The target was a glycosyltransferase from Salinicoccus, possibly just one domain of the enzyme. Its binding site centered on a β-strand with backbone available for pairing, flanked by loops and a hydrophobic patch on a helix.

Target sequence: MKIAIVTETFLPSTDGIVTRLTNAIDYFIREGHEVLVIAPDLGVYDYKGAKVVGIKPITFPFYRYRKWGFPSRKVYHELKKFQPDVVHAVNRCS

Starting design, an 84-residue minibinder: MLKKIIKESGLFKMGIEILEEYSKGDSYFYIRFIKNGITYTLEAFYDEKKKIYYAYLMSENSLWFVKAKEKKFKKILKLILAFQ

Co-folded model of the target and the binder:
């Protein structure tokens, strides 16, 4: 399946959120899934075959609930291009 | 349909404490629950005209969103619940 991850933090950072994400990506890639990561652009563009697309640090994962508005135009464009079966959005703080 | 899919997803066998639960026929399902000290909301819908299922699984810092036809939706829902 096609899995998109939209995150406010990613490599090269090594915080607990990033560690959980890379463990999940390791699993998804091992199971033969296609993975896209949309994250702040810090010079990382691939992780174990997962494509990493960098964006400006201001990102809003979209949810149905009001506090998670619609994604930015750049995030939406990348999601539309990728056509994911599932989107996983992660933010750093509430 | 939606009720059967939710029952077969493993949700009620993953060691949860149910805080609230609501459903409307086979078109809508909602549950707020605790697992391992984390509070989750799962909301799911079925669009009968398009034959598409939708789900949101949300916690404080995480959202999973699913849009898929029945067979794929069942697989994805089981997958995302297994990560919790």
């Amino acid at each position: 399946m096609k899995i998109a991850i939209v995150t406010e933090t990613f490599l090269p950072s090594t915080d607990g959120i990033v560690t959980r994400l890379t463990n999940a990506i390791d699993y998804f890639i091992r199971e033969g899934h296609e993975v896209l990561v949309i994250a702040p652009d810090l010079g990382v563009y691939d992780y174990k075959g997962a494509k990493v697309v960098g964006i400006k640090p201001i990102t809003f994962p979209f949810y149905r609930y009001r506090k998670w508005g619609f994604p930015s135009r750049k995030v939406y464009h990348e999601l539309k291009k990728f056509q994911p079966d599932v989107v996983h959005a992660v933010n750093r703080c509430s | 349909m939606l009720k059967k899919i939710i029952k077969e997803s493993g949700l009620f066998k993953m060691g949860i404490e149910i805080l609230e639960e609501y459903s409307k026929g086979d078109s809508y399902f909602y549950i707020r629950f605790i697992k391992n000290g984390i509070t989750y909301t799962l909301e799911a819908f079925y669009d009968e005209k398009k034959k598409i299922y939708y789900a949101y699984l949300m916690s404080e810092n995480s959202l999973w969103f699913v849009k898929a036809k029945e067979k794929k939706f069942k697989k994805i829902l089981k997958l995302i619940l297994a990560f919790q």

All structures and binding effects described here came from a predictive model, not from bench experiments.

At the start, the binder's fifth strand paired with target V87 and A89, while its second helix lay against target M1, A24, Y27, F28, D85 and V86. A script chose the edits, applying each set to the best design so far, called the current lead.

## Mutant 1: W64M/V66R/F83W

On the binder's fifth strand, W64 rested against target F28, V86 and H88 and hydrogen-bonded to that histidine, while V66 only grazed target D85 and V86. On the second helix, F83 covered target A24, Y27 and F28.

The mutant was far less likely to bind, by the model, which found no reliable placement for it. Losing the broad ring of W64 was a plausible cause, though the other edits may have contributed.

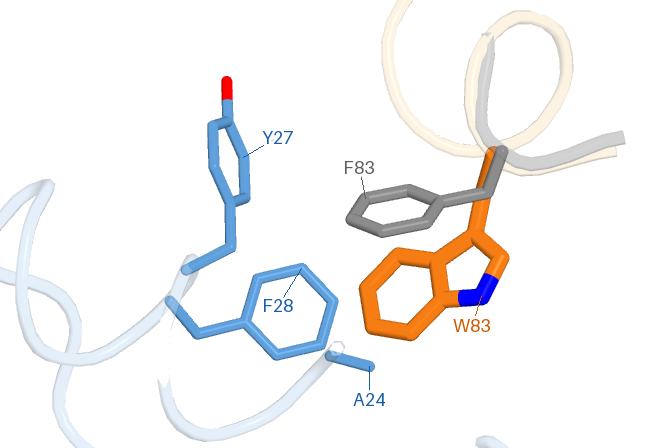
F83W overlaid on the earlier pose, with the old side chain gray, the new one orange, and target A24, Y27 and F28 blue. Throughout, dashed lines are the polar contacts of just the one model drawn; the text counts only contacts that most of the models share.

## Mutant 2: W64L/K72N/F83I

Here the same two aromatics, W64 and F83, became aliphatic. K72, a second-helix residue that formed a salt bridge with target D85, became neutral.

These edits were expected to hurt badly, and the complex could not be modelled with confidence. Giving up two rings and a charge pair at once probably left too little to hold the binder in place.

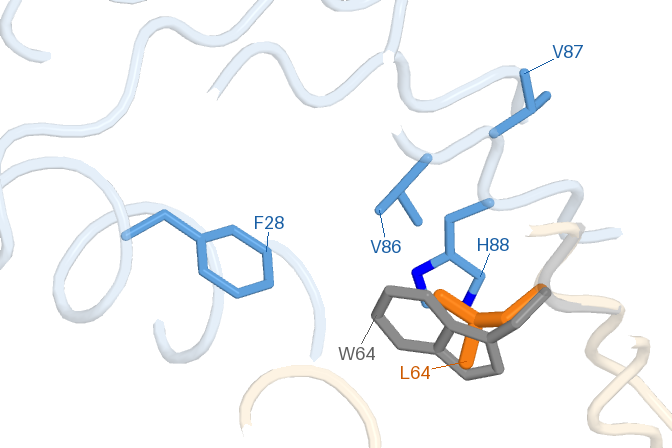
W64L beside target F28, V86, V87 and H88.

## Mutant 3: F65Y/V66I/I76V

Binder F65 paired through its backbone with target V87, and V66 sat at the fringe of the interface. I76, on the second helix, touched target M1, D85 and V86.

The mutant was predicted to bind more tightly and became the current lead. Y65 kept the backbone bond and reached target W68, I66 stayed peripheral, and V76 retained target M1 and V86. The added aromatic contact may have helped, but no edit was tested alone.

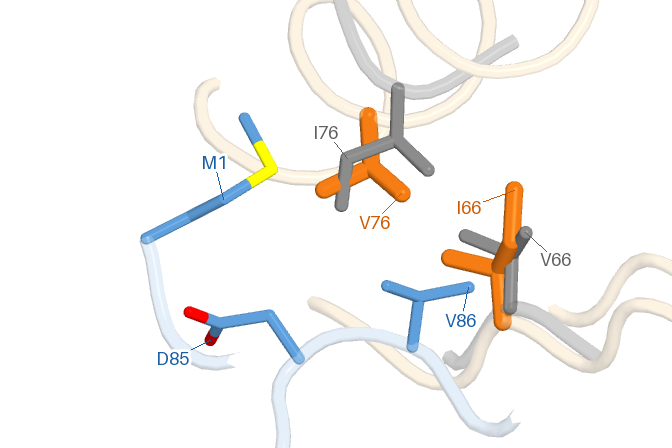
I76V and V66I with target M1, D85 and V86.

## Mutant 4: W64H/F83Y

Both edits preserved an aromatic ring: a smaller one for W64, against target F28, V86 and H88, and a hydroxylated one for F83, on the target helix.

Affinity was expected to fall sharply, and no dependable pose emerged. Histidine is more polar than tryptophan and covers less surface. All three mutants lacking W64 fared alike, which suggested it was an anchor, although each also changed F83.

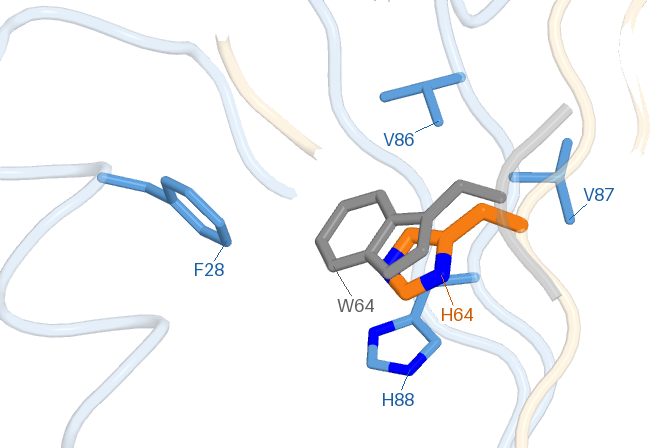
W64H among target F28, V86, V87 and H88.

## Mutant 5: L63V/A68K/K72R

Binder L63 touched target W68 and made backbone hydrogen bonds to target H88 and A89. Farther along the strand, A68 had no stable partner, while K72 paired with target D85.

This set was expected to enhance affinity and was carried forward. V63 kept the backbone bonds and nestled against target Y63, W68 and A89. Both K68 and R72 formed salt bridges with target D85, and binder I80 gained contact with target V86. A second positive charge at the aspartate and valine's preference for strands were both credible explanations.

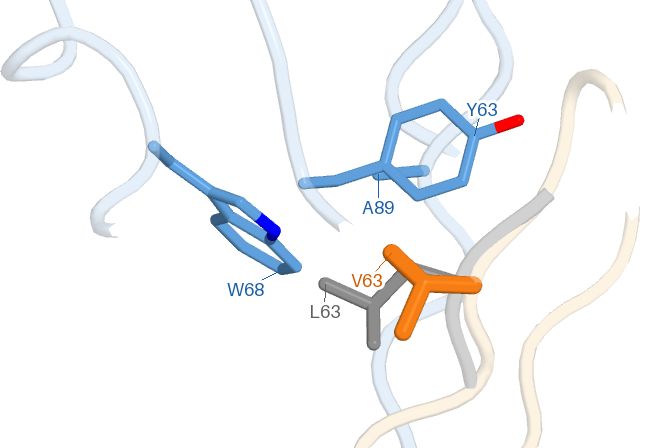
L63V near target Y63, W68 and A89.

## Mutant 6: E43D/V63E

E43, on the binder's third strand, had initially bridged to target R64 but had no lasting contact in the current lead. V63 sat among target Y63, W68 and A89.

The model predicted much weaker binding. D43 found a salt bridge with target R66. E63 kept its backbone bonds but traded target Y63 and W68 for target Y65, and binder N61 lost a hydrogen bond to target N91. Placing a carboxylate in largely nonpolar surroundings probably cost more than the new bridge repaid.

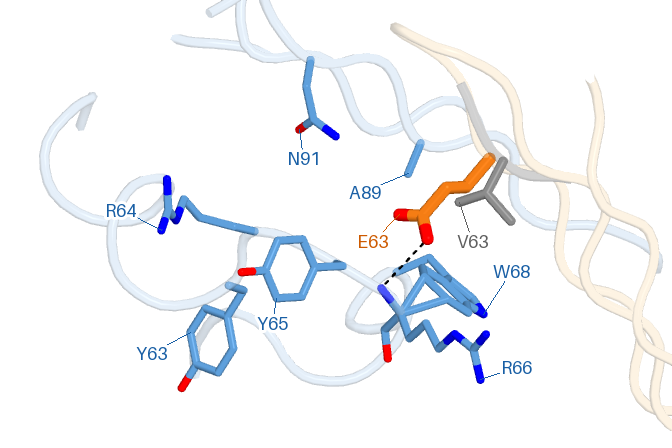
V63E with target Y63, Y65, R66, W68, A89 and N91.

## Mutant 7: S62V/Y65M/F83W

Binder S62 hydrogen-bonded to target H88, Y65 paired with target V87, and F83 lay on the target helix.

By the model, this mutant was less likely to bind. V62 leaned on target H88 and V90, M65 on target W68 and V87, and W83 extended to target N23. However, hydrogen bonds from binder positions 62 and 61 disappeared, as did the contact of V63 with target W68. The extra packing apparently failed to compensate.

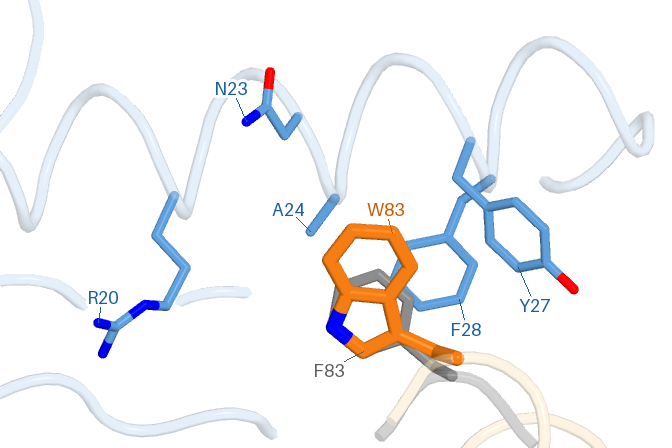
F83W against target N23, A24, Y27 and F28.

## Mutant 8: V63A/R72E/F83I

These edits shrank V63, next to target Y63 and W68, reversed the charge of R72, opposite target D85, and took the F83 ring off the target helix.

Together they were expected to reduce affinity. A63 kept its backbone bonds but packed only against target F62, E72 had no stable partner, and I83 lost target A24. Repulsion from the aspartate and thinner hydrophobic coverage were the likely costs.

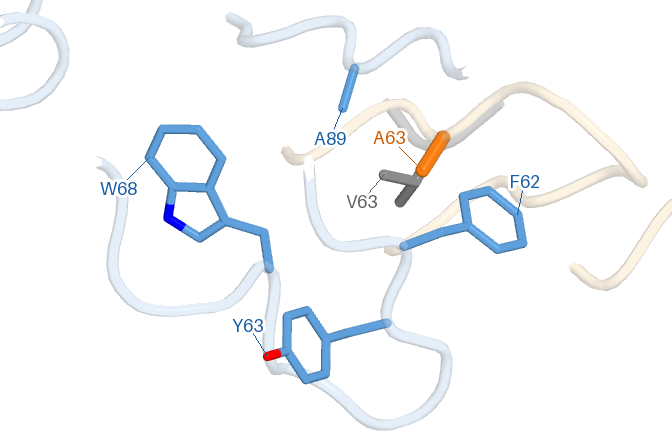
V63A alongside target F62, Y63, W68 and A89.

## Mutant 9: I66L/L79M

In the current lead, I66 rested on target V86, and L79, on the second helix, touched target M1, F28 and H33.

Predicted binding was essentially unchanged, so the current lead stayed. L66 only brushed the target, while M79 settled against target M1 and I3. These positions seemed to tolerate hydrophobic replacements of similar size.

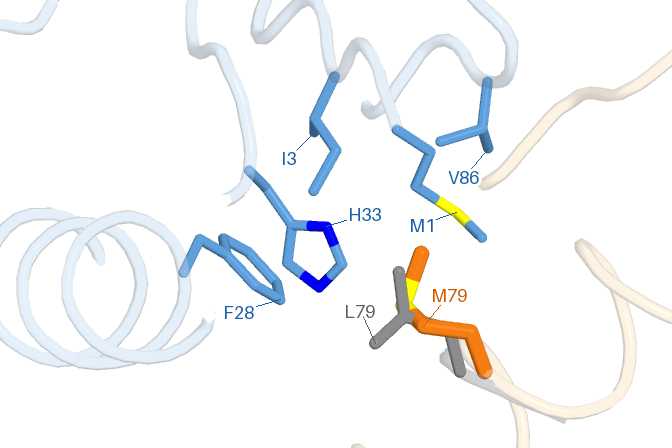
L79M amid target M1, I3, F28 and H33.

## Mutant 10: T41V/N61Q/K68Y

T41, on the binder's third strand, made no consistent contact. Loop residue N61 hydrogen-bonded to target Y63 and N91 and touched target C93, and K68 bridged to target D85.

The model rated binding far less likely and gave no trustworthy pose. Tyrosine could not replace the lysine's charge, and the longer glutamine may have fitted the loop poorly, but their effects could not be separated.

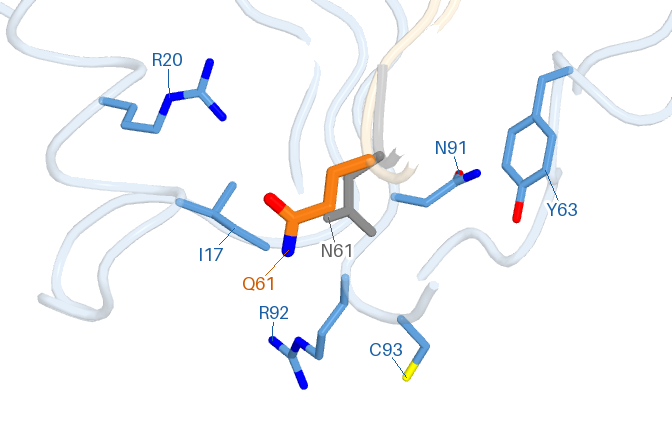
N61Q near target Y63, N91, R92 and C93.

## Mutant 11: F29I/E43K

Neither F29, on the binder's second strand, nor E43, on its third, was in steady contact with the target.

The pair was expected to help, and this mutant became the current lead. Neither new side chain engaged the target consistently either, so the contacts did not explain the gain. An effect on the binder's own sheet or overall charge was possible.

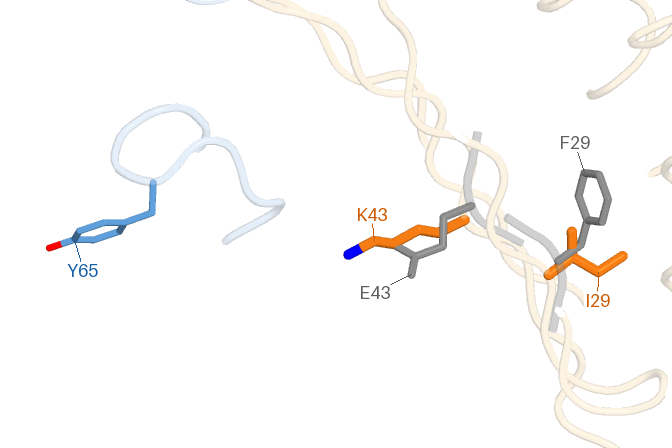
E43K and F29I, shown with target Y65.

## Mutant 12: T41S/K67P

T41 and K67 both lacked a stable target partner, though K67 lay within the binder's pairing strand.

Much weaker binding was predicted. S41 stayed clear of the target, P67 skimmed target D85, and binder V76 lost its contact with that aspartate. Proline has no backbone NH and fits poorly in most strands, so it may have distorted this one.

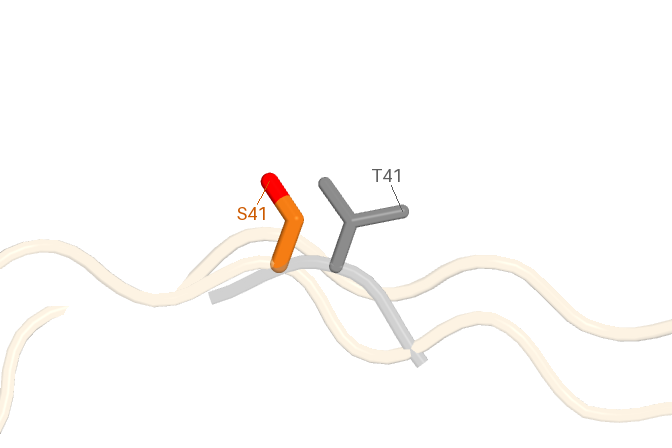
T41S, with no target residue near enough to show.

## Mutant 13: S23I/S59T/K67P

This time K67P came with edits to S23 and S59, on the binder's first and fourth strands. None of the three original residues had a persistent target contact.

The combination was expected to reduce affinity greatly. I23 and T59 found no partners, and the binder shifted, losing packing from V63, I66 and K68 to target A89, V86 and D85, respectively. As the edit shared with the previous mutant, proline was the main suspect.

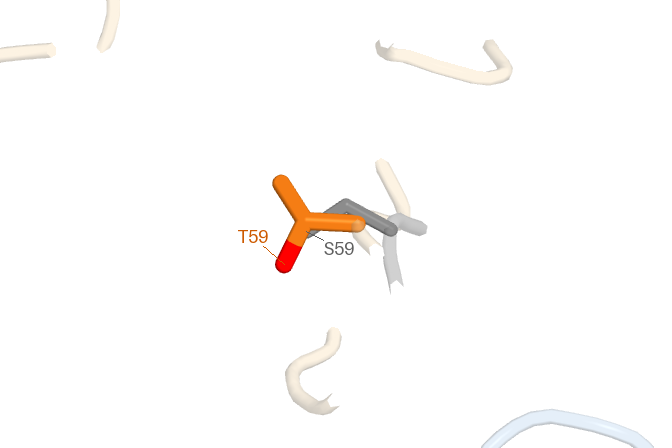
S59T, with no target residue within drawing range.

## Mutant 14: N61Q/K68L/L79I

In the current lead, N61 paired with the backbone of target N91, K68 bridged to target D85, and L79 touched target M1 and H33.

This mutant was predicted to bind far more weakly. Q61 kept the backbone bond, but the binder moved, with L68 against target M1 and D85 and I79 against target Y27. R72 also lost its salt bridge, leaving the aspartate without either charged partner. As in mutant 10, removing K68 was a likely cause, although both mutants also carried N61Q.

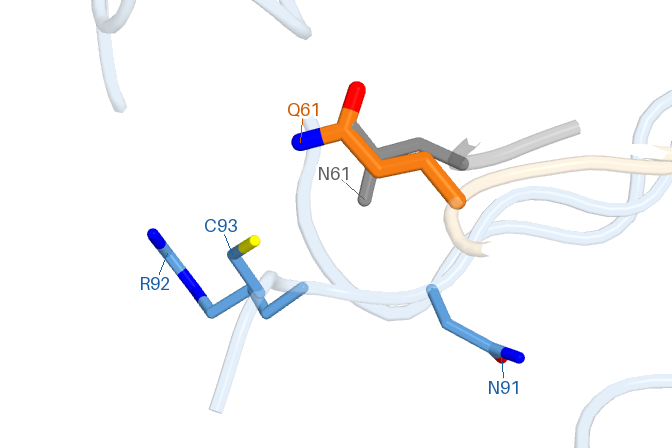
N61Q beside target N91, R92 and C93.

## Mutant 15: R72K/L79W

R72, paired with target D85, returned to lysine. L79, against target M1 and H33, became much bulkier.

The edits were expected to hurt severely, and the model could not settle on a pose. Since lysine at 72 had formed the salt bridge in earlier designs, crowding by tryptophan seemed the likelier problem.

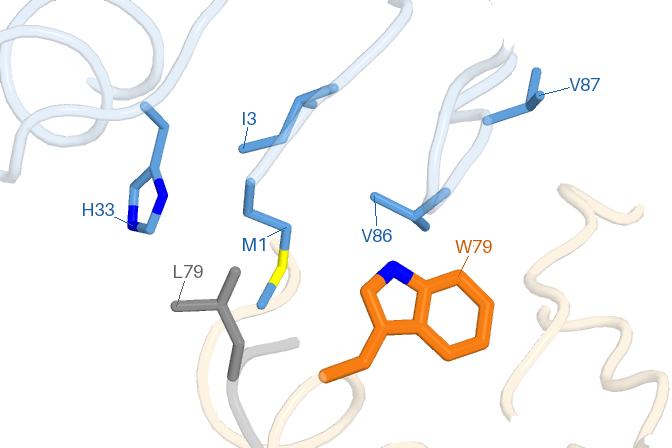
L79W overlaid on the earlier pose, with target M1, I3, H33, V86 and V87.

## Mutant 16: V76A/L79V/F83V

Three side chains on the binder's second helix were trimmed. V76 had touched target M1, D85 and V86; L79, target M1 and H33; and F83, target A24, Y27 and F28.

Expected affinity stayed about level, and the current lead was kept. A76 retained only target M1, V79 met target M1 and F28, and V83 held target Y27 and F28. Binder K75 and A82 picked up contacts with target M1 and Y27, respectively, perhaps offsetting the lost bulk.

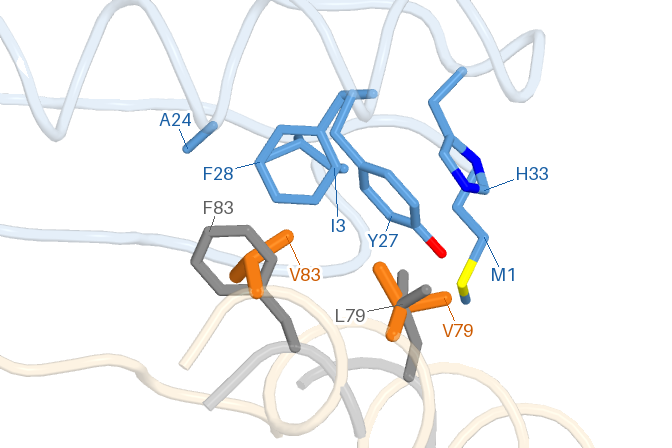
F83V and L79V facing target M1, A24, Y27, F28 and H33.

## The best design and its lessons

Mutant 11 was the best overall, and by the model it was far more likely to bind than the start. It combined the edits of mutants 3, 5 and 11: F29I/E43K/L63V/F65Y/V66I/A68K/K72R/I76V.

Final sequence: MLKKIIKESGLFKMGIEILEEYSKGDSYIYIRFIKNGITYTLKAFYDEKKKIYYAYLMSENSVWYIKKKEKRFKKVLKLILAFQ

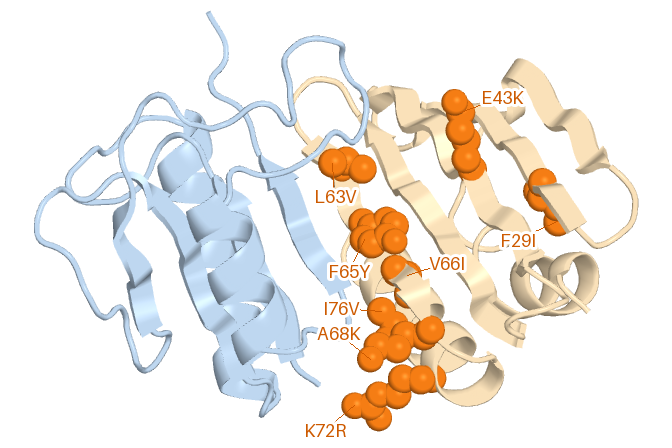
The final complex, with the target pale blue, the binder pale orange and side chains that differ from the start as orange spheres.

The predictions favored a binder that extended the target's sheet, with backbone bonds from N61, V63 and Y65 to target N91, A89 and V87. Along that stretch, they favored a compact hydrophobic residue at 63, serine at 62 to hydrogen-bond with target H88, and tryptophan at 64 to cover target F28, V86 and H88. Positive charges at binder positions 68 and 72 suited target D85. Positions 76, 79 and 83 did well with nonpolar side chains, even smaller ones, over the patch around target M1, Y27 and F28.

Because edits always came in groups, the warnings remained inferences. The predictions argued against replacing W64, putting proline in the pairing strand, placing an acid at 63 or 72, removing the charge at 68 while lengthening N61, or forcing a large ring into position 79.